# Nanobody swaps against a DUF3601 protein

A loop tyrosine set between two aspartates is the most distinctive residue of the site considered here, an acidic patch on a DUF3601 domain-containing protein from Bacillota.

Target sequence: MTGPKKIGFWSDLKAENIGKQRGFLYNGHKYRVIKDFIDYDGTTHNKGEVWTFLAYSFNYYDNGLQWFITFDGDEEWSIPLFLDDMEQQDIDSHPEVYIEVYN

Starting nanobody (VHH): QVQLVESGGGLVQAGGSLRLSCAASGSDFPIFKWGWYRQAPGKQRELVAAIYIGGVIKYADSVKGRFTLSRDNAKNTVYLQMNSLKPEDTAVYYCNVTVRSSYWGQGTQVTVSS

A model of the two together, with the target as the first chain:
Amino acid sequence: MTGPKKIGFWSDLKAENIGKQRGFLYNGHKYRVIKDFIDYDGTTHNKGEVWTFLAYSFNYYDNGLQWFITFDGDEEWSIPLFLDDMEQQDIDSHPEVYIEVYN
Amino acid sequence: QVQLVESGGGLVQAGGSLRLSCAASGSDFPIFKWGWYRQAPGKQRELVAAIYIGGVIKYADSVKGRFTLSRDNAKNTVYLQMNSLKPEDTAVYYCNVTVRSSYWGQGTQVTVSS
């Protein structure tokens, strides 16, 4: 997990590879981790972790996926995933196994 | 790219032990994840054990306490020590490594006039 940056640092960029919705992840919606996972930086995201989804980026060239999130609305973090890794791809393909809508 | 050489499989009685080895060669890229998957007939491939960047080791719930993953950096090899083997451990075991890749932007033009 990379950061912190000020809110909007990645999520407000205008680029074709940045989106505000991916699967059941929507800009401004809250999510809770329900199954532990390790991101591409080696950070463990434990059950009970809560954040707001802001945006994602997907680099088609190298299958790099990043979730841009905020814990508090003031700072932005990147959760990197690498879709050439089978386990990391499973997180993106079946996000309901790892995270749930929180509210 | 990375080449992997697996060894140590075979036939063993229930309650027995095997040690799998996986030697890696060919790449200097940092390793994100290195470990073992298995696939039994008619089942999906599942993670058995892996070591991640930063040193965290993860095991499947079905093997915790019985299997031990270790790494020998000098030999660039990981080992899976499998103890107290059960018939349900019967599978093809695959060594897997995920390395970090370079990320590229689309590029930005710079022109300098003389």
């Amino acid at each position: 997990m990379t950061g912190p940056k000020k809110i909007g640092f990645w999520s407000d960029l205008k680029a074709e590879n940045i989106g505000k919705q991916r699967g059941f992840l929507y800009n401004g919606h809250k999510y809770r981790v329900i199954k532990d996972f390790i991101d591409y930086d080696g950070t463990t995201h434990n059950k009970g972790e809560v954040w707001t989804f802001l945006a994602y980026s997907f680099n088609y060239y190298d299958n790099g996926l990043q979730w841009f999130i905020t814990f508090d609305g003031d700072e932005e973090w990147s959760i990197p995933l690498f879709l050439d890794d089978m386990e990391q791809q499973d997180i993106d393909s079946h996000p309901e196994v790892y995270i749930e809508v929180y509210n | 790219q990375v080449q992997l050489v697996e060894s140590g499989g075979g036939l063993v009685q229930a309650g027995g032990s095997l040690r799998l080895s996986c030697a890696a060669s060919g790449s200097d890229f940092p390793i994100f994840k290195w470990g073992w998957y298995r696939q039994a007939p008619g089942k999906q491939r599942e993670l058995v054990a892996a070591i991640y960047i930063g040193g965290v080791i993860k095991y499947a719930d079905s093997v915790k306490g019985r299997f031990t993953l270790s790494r020998d950096n000098a030999k660039n090899t990981v080992y899976l020590q499998m103890n107290s083997l059960k018939p349900e451990d019967t599978a093809v075991y695959y060594c897997n490594v995920t390395v970090r890749s370079s990320y590229w932007g689309q590029g930005t033009q710079v022109t300098v006039s003389s």

All structures and binding effects here are computed, and none has been tested experimentally. Numbering is sequential along each chain rather than by an antibody scheme. Swaps are always in the nanobody, and each mutant is compared with the parent, the best design so far. The starting nanobody has no reliably modeled binding position, so its residues have no assignable contacts.

## Tyr52Met and Thr98Phe

CDR2 loses an aromatic ring at position 52 and CDR3 gains one at 98. The mutant underperforms in silico and finds no dependable placement on the target.

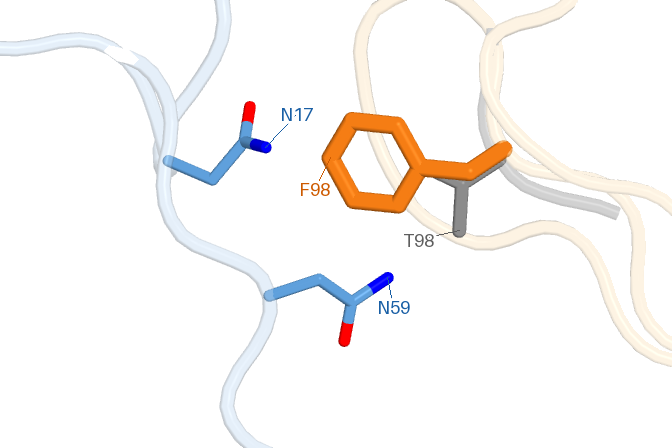
Thr98Phe near target Asn17 and Asn59, with the parent overlaid on the mutant's pose (old side chain gray, new orange, target residues blue). Here and below, any dashes link polar atoms that lie close in one sampled model; the text counts only contacts that most of the models share.

## Thr98Leu and Ser102Ala

Two CDR3 hydroxyl side chains become hydrocarbon. The result is a predicted loss, with the binding position still unresolved.

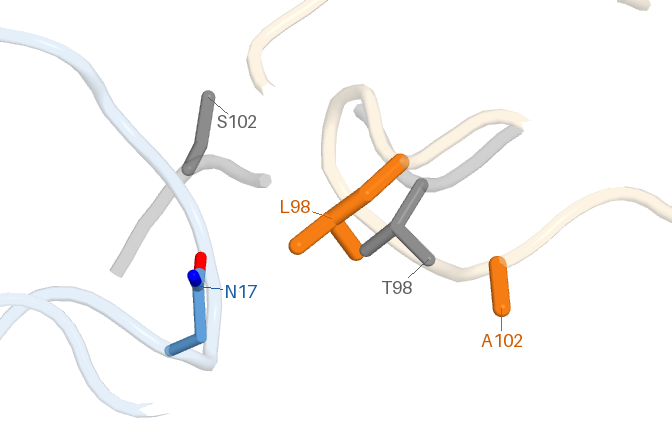
Thr98Leu and Ser102Ala with target Asn17, the parent overlaid on the mutant's pose.

## Phe32Tyr, Ser101Ala and Ser102Asp

CDR1 gains a hydroxyl, while two CDR3 serines become alanine and aspartate. This is predicted to impair binding. An added negative charge may suit an acidic target poorly, but no contacts support that reading.

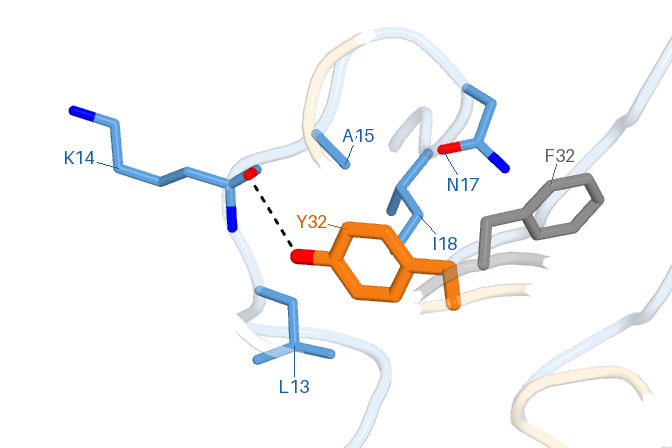
Phe32Tyr near target Leu13, Lys14 and Ile18, the parent overlaid on the mutant's pose.

## Val56Leu and Ser102Asn

A CDR2 aliphatic side chain lengthens and a CDR3 hydroxyl becomes an amide. The pair underperforms in silico, leaving no trustworthy interface to inspect.

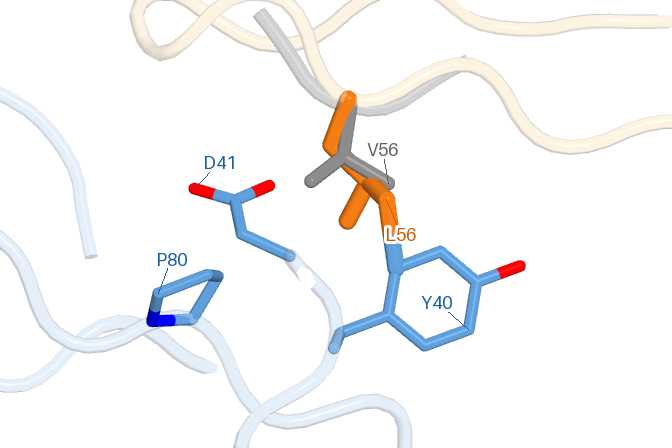
Val56Leu near target Tyr40, Asp41 and Pro80, the parent overlaid on the mutant's pose.

## Phe32Tyr and Thr98Val

One hydroxyl is added in CDR1 and another is replaced by a methyl in CDR3. These modest swaps give a predicted loss, and the pose stays uncertain.

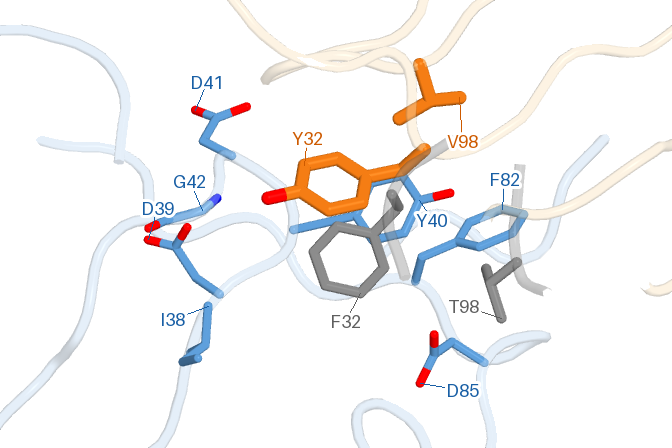
Phe32Tyr and Thr98Val with target Tyr40, Asp41, Phe82 and Asp85.

## Phe32Lys, Tyr52Arg and Val99Thr

Aromatic residues in CDR1 and CDR2 become basic, and a CDR3 valine turns polar. The mutant underperforms in silico and remains unplaced. Extra positive charge alone does not appear to be enough.

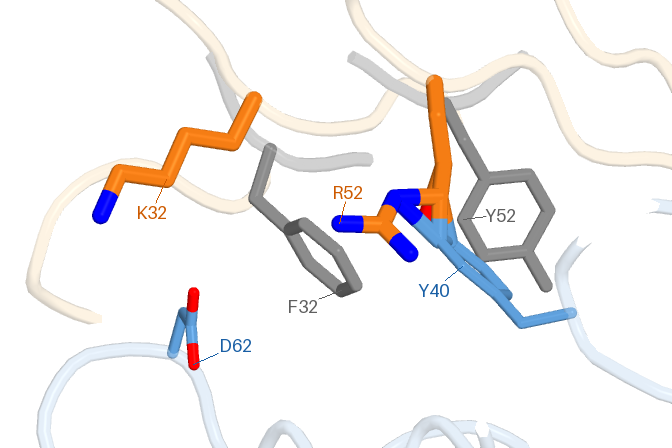
Tyr52Arg and Phe32Lys with target Tyr40 and Asp62, the parent overlaid on the mutant's pose.

## Tyr52Phe, Thr98Phe and Tyr103Arg

Phenylalanine enters both CDR2 and CDR3, and the last CDR3 tyrosine becomes arginine. The combination is predicted to impair binding, with no settled contacts to say why.

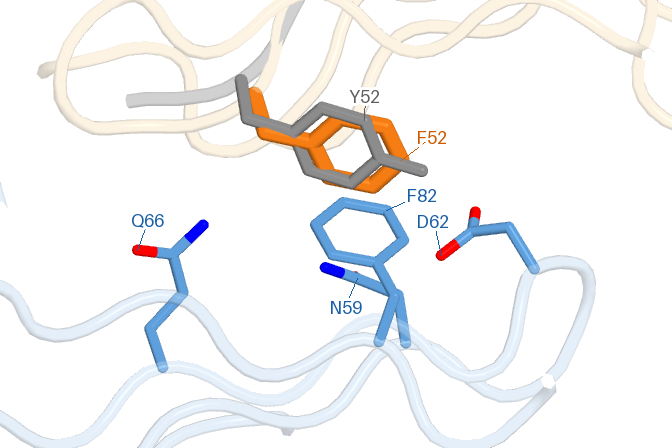
Tyr52Phe near target Asn59, Asp62, Gln66 and Phe82, the parent overlaid on the mutant's pose.

## Phe32Tyr, Arg100Ile and Ser102Arg

Tyrosine enters CDR1, while the CDR3 arginine moves two places along and isoleucine takes its old position. A predicted loss follows, again without a credible docking position.

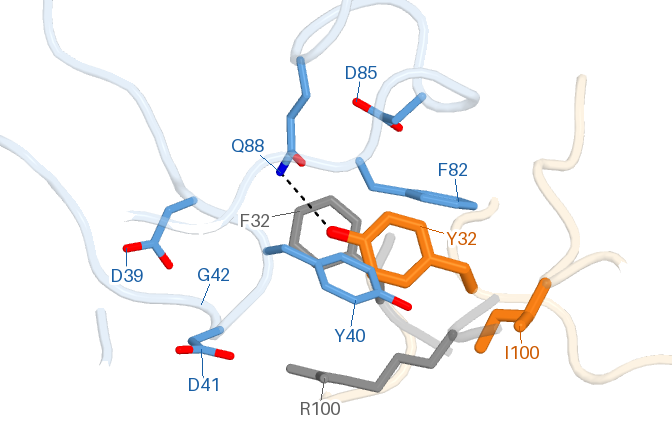
Phe32Tyr and Arg100Ile with target Tyr40, Asp41, Phe82 and Asp85.

## Phe32Pro, Ser102Asn and Tyr103His

Proline constrains the CDR1 backbone, and CDR3 takes an amide and an imidazole. This mutant underperforms in silico, and its placement is too uncertain to interpret.

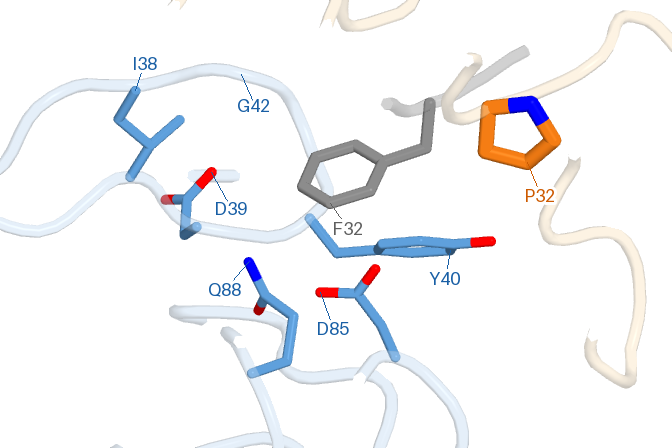
Phe32Pro near target Ile38, Asp39, Tyr40 and Asp85.

## Val56Tyr, Lys58His and Ser101Thr

CDR2 gains two rings and gives up a lysine, and a CDR3 serine gains a methyl. The swaps are predicted to impair binding, and no clear interface emerges.

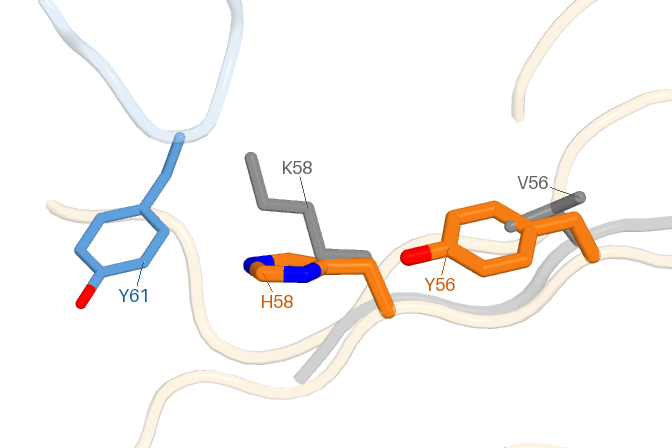
Val56Tyr and Lys58His with target Tyr61, the parent overlaid on the mutant's pose.

## Phe32Lys, Trp34Met and Ser101Gly

Two CDR1 aromatics become lysine and methionine, and CDR3 loses a serine side chain. None of the old residues has a known target partner. The mutant outperforms the starting nanobody in silico and becomes the parent.

It also has a defined pose. Lys32 lies against target Tyr40 and forms a salt bridge with target Asp41, a natural use of a hydrocarbon stem tipped with positive charge. Met34 makes no consistent target contact, and Gly101 only grazes target Phe82 and Asp84. Lys32 is the most visible contributor, but it appeared earlier in a losing mutant, so its companion swaps probably matter.

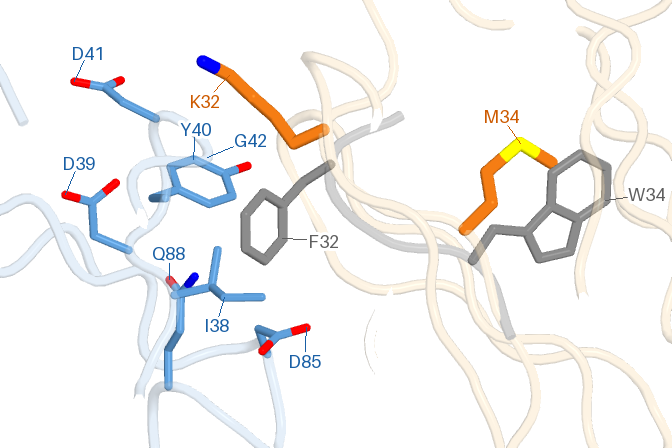
Phe32Lys and Trp34Met with target Tyr40, Asp41 and Asp85.

## Thr98Ile and Val99Ser

In CDR3, Thr98 rests against target Phe82 and Asp85, and Val99 makes a backbone hydrogen bond with target Tyr40. Swapping both brings a large predicted gain, and this mutant is the new parent.

Ile98 keeps the same two partners, while Ser99 has no persistent contact. The larger, nonpolar isoleucine may fit the target's phenylalanine ring better. Leucine, valine and phenylalanine at 98 all appeared in losing mutants, but on the unplaced starting nanobody. Neither swap here is isolated, so they share the credit.

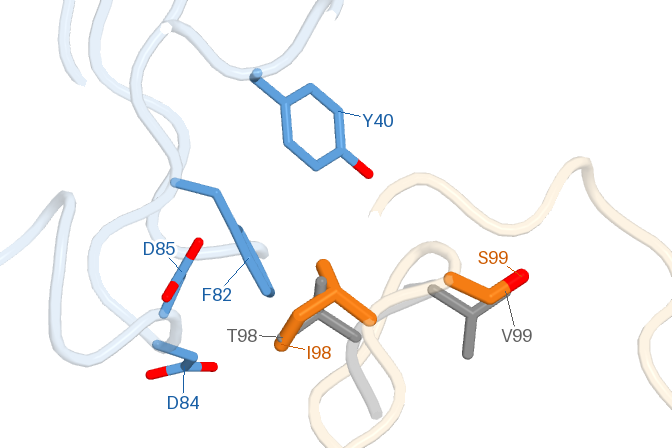
Thr98Ile and Val99Ser with target Tyr40, Phe82, Asp84 and Asp85.

## Ile53Lys, Ile98Val and Gly101Ser

Ile53 in CDR2 brushes target Tyr40, Asp41 and Gly42. In CDR3, Ile98 sits against target Phe82 and Asp85, and Gly101 skims Phe82. The mutant underperforms in silico by a wide margin.

The defined pose disappears. Shortening Ile98 may weaken its packing, and lysine may fit poorly at 53 despite the nearby aspartate, but the three effects cannot be separated.

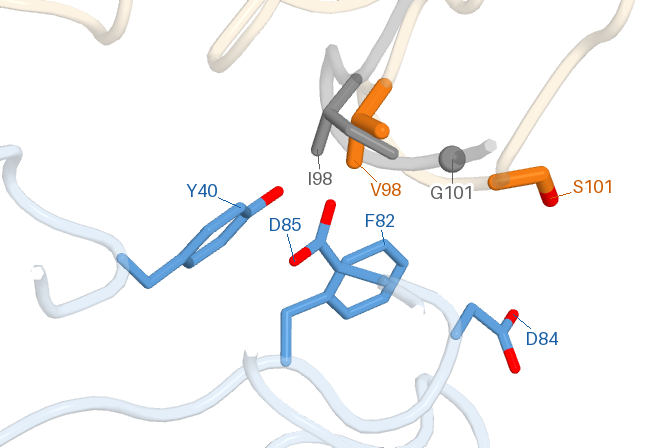
Ile98Val and Gly101Ser with target Tyr40, Phe82, Asp84 and Asp85.

## Tyr52Arg and Ile53Phe

In CDR2, Tyr52 packs against target Ile38, and Ile53 lightly touches the target's Tyr40 loop. Together the swaps are predicted to impair binding severely.

Arg52 still meets Ile38, and both it and nanobody Lys33 gain salt bridges with target Glu87. However, Phe53 has no stable contact, and nanobody Lys32 loses its bridge to target Asp41. The new charge pairs may come at the cost of the fit around that loop.

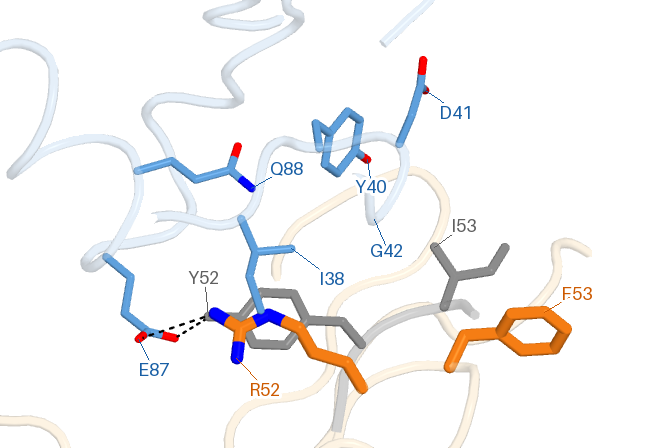
Tyr52Arg and Ile53Phe with target Ile38, Tyr40, Asp41 and Glu87.

## Lys33Arg and Arg100Met

Lys33 in CDR1 packs against target Asp85 and forms a salt bridge with it. Arg100 in CDR3 makes only glancing contact with target Tyr40 and Phe82. The outcome is a large predicted loss.

No reliable pose remains. Arginine preserves the charge at 33, so its broader tip may be the problem, or losing the charge at 100 may weaken attraction to the acidic site.

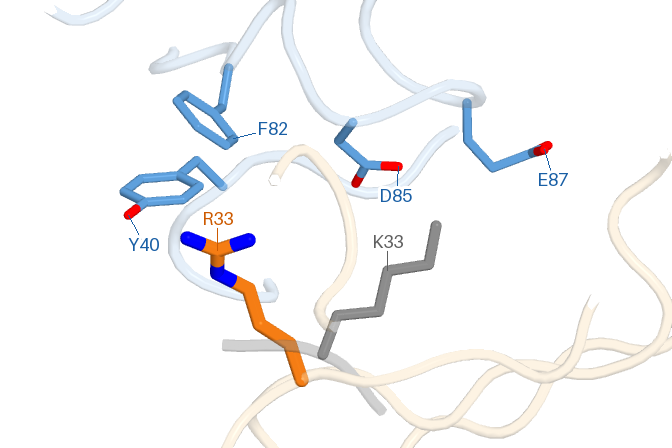
Lys33Arg near target Tyr40, Phe82, Asp85 and Glu87, the mutant overlaid on the parent's pose.

## Lys33His and Ser102Phe

Lys33 pairs with target Asp85, while Ser102 in CDR3 lies against target Asp84 and hydrogen bonds to its backbone. This mutant badly underperforms in silico.

It can no longer be placed with confidence. Histidine is shorter than lysine and mostly neutral, so it is unlikely to maintain the salt bridge. The bulk of Phe102 may add to the damage.

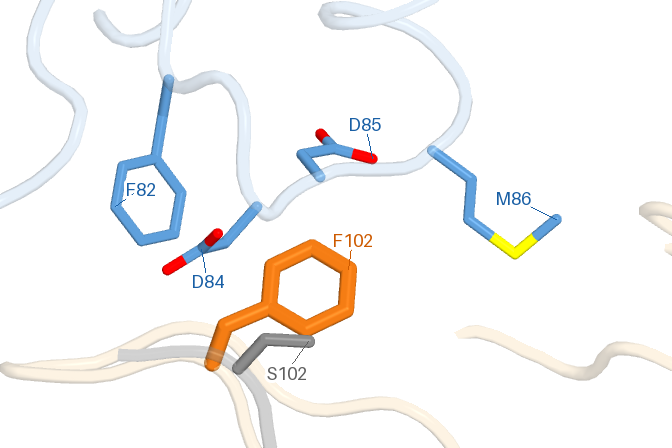
Ser102Phe near target Phe82, Asp84, Asp85 and Met86, the mutant overlaid on the parent's pose.

## Lys32Tyr and Lys33Asn

These CDR1 lysines form salt bridges with target Asp41 and Asp85 respectively, and Lys32 also leans on target Tyr40. Replacing both is predicted to impair binding sharply.

The pose is lost, plausibly because neutral side chains cannot replace either charge pair. Arginine, histidine and asparagine at 33 all accompany large losses, which suggests a preference for lysine itself, although each comes with a second swap.

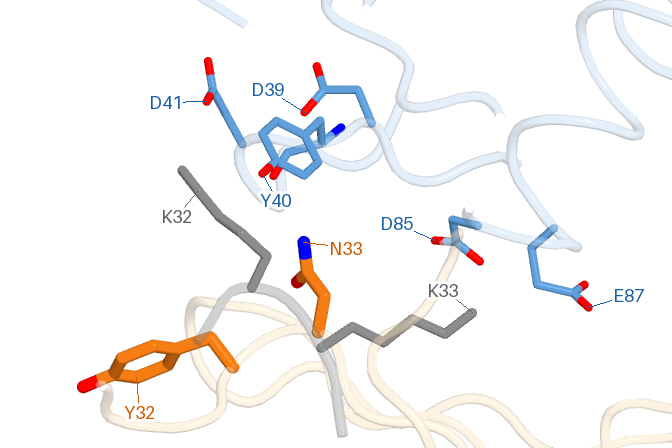
Lys32Tyr and Lys33Asn with target Tyr40, Asp41 and Asp85, the mutant overlaid on the parent's pose.

## Lys58Gln and Ser102Pro

Lys58 in CDR2 forms a salt bridge with target Glu87, and Ser102 hydrogen bonds to the backbone of target Asp84. The pair produces a large predicted loss.

Gln58 packs against target Ile38 instead, and Pro102 against target Phe82 and Asp84. Nanobody Ile98 trades its contact with target Asp85 for one with Tyr40. The missing salt bridge is a likely cost, and proline may also distort CDR3.

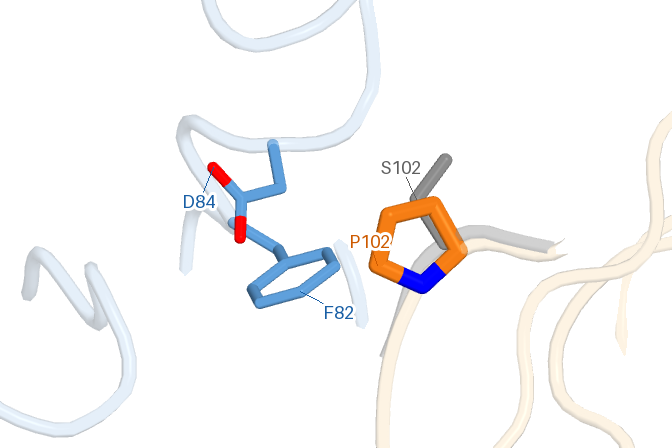
Ser102Pro beside target Phe82 and Asp84.

## Gly101Ser and Ser102Ile

Gly101 makes slight contact with target Phe82, and Ser102 both touches and hydrogen bonds to target Asp84. The mutant is predicted to improve binding and replaces the parent.

Ser101, which restores the starting residue, still only grazes Phe82. Ile102 packs against Asp84 without the hydrogen bond, and nanobody Arg45 loses contact with target Met86. These contacts do not explain the gain, though they suggest that neither that hydrogen bond nor glycine at 101 is essential.

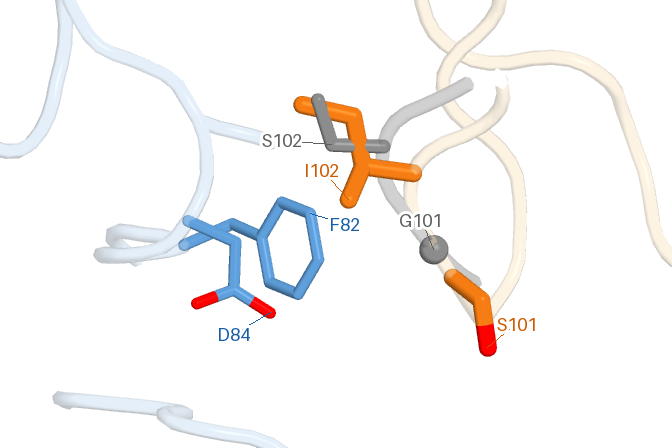
Ser102Ile and Gly101Ser beside target Phe82 and Asp84.

## The resulting nanobody

Best design overall: QVQLVESGGGLVQAGGSLRLSCAASGSDFPIKKMGWYRQAPGKQRELVAAIYIGGVIKYADSVKGRFTLSRDNAKNTVYLQMNSLKPEDTAVYYCNVISRSIYWGQGTQVTVSS

It carries Phe32Lys, Trp34Met, Thr98Ile, Val99Ser and Ser102Ile. It far outperforms the starting nanobody in silico, although its modeled interface is only moderately confident.

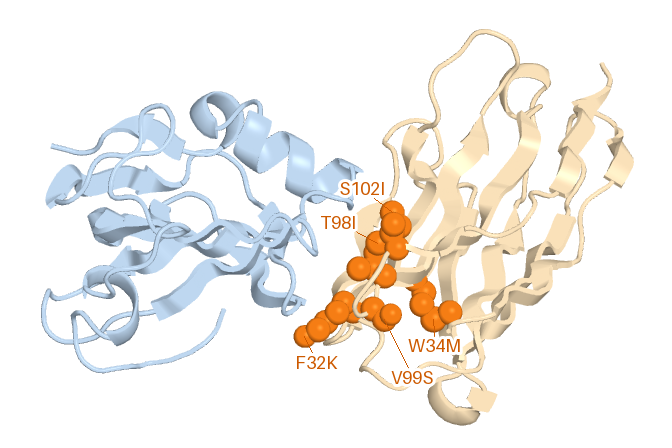
The final complex, with the target pale blue, the nanobody pale orange and side chains that differ from the start as orange spheres.

## What this target wants from a binder

The predictions favor lysines at nanobody positions 32, 33 and 58, paired with target Asp41, Asp85 and Glu87 respectively.

They also favor hydrophobic packing around those salt bridges. In the final model, nanobody Ile98 rests on target Tyr40 and Phe82, and the Ser99 backbone hydrogen bonds to Tyr40. Nanobody Tyr52 and Val56 cover target Ile38, while Ile53 and Ile102 lie against target Asp41 and Asp84. The framework contributes too: Tyr37 hydrogen bonds to target Asp85 and touches Met86, and Leu47 meets target Glu87.

The predictions disfavor replacing the three lysines, shrinking Ile98, putting phenylalanine or proline at 102, and adding charge at 52 or 53. Every mutant combines swaps, so these preferences for single positions remain inferences.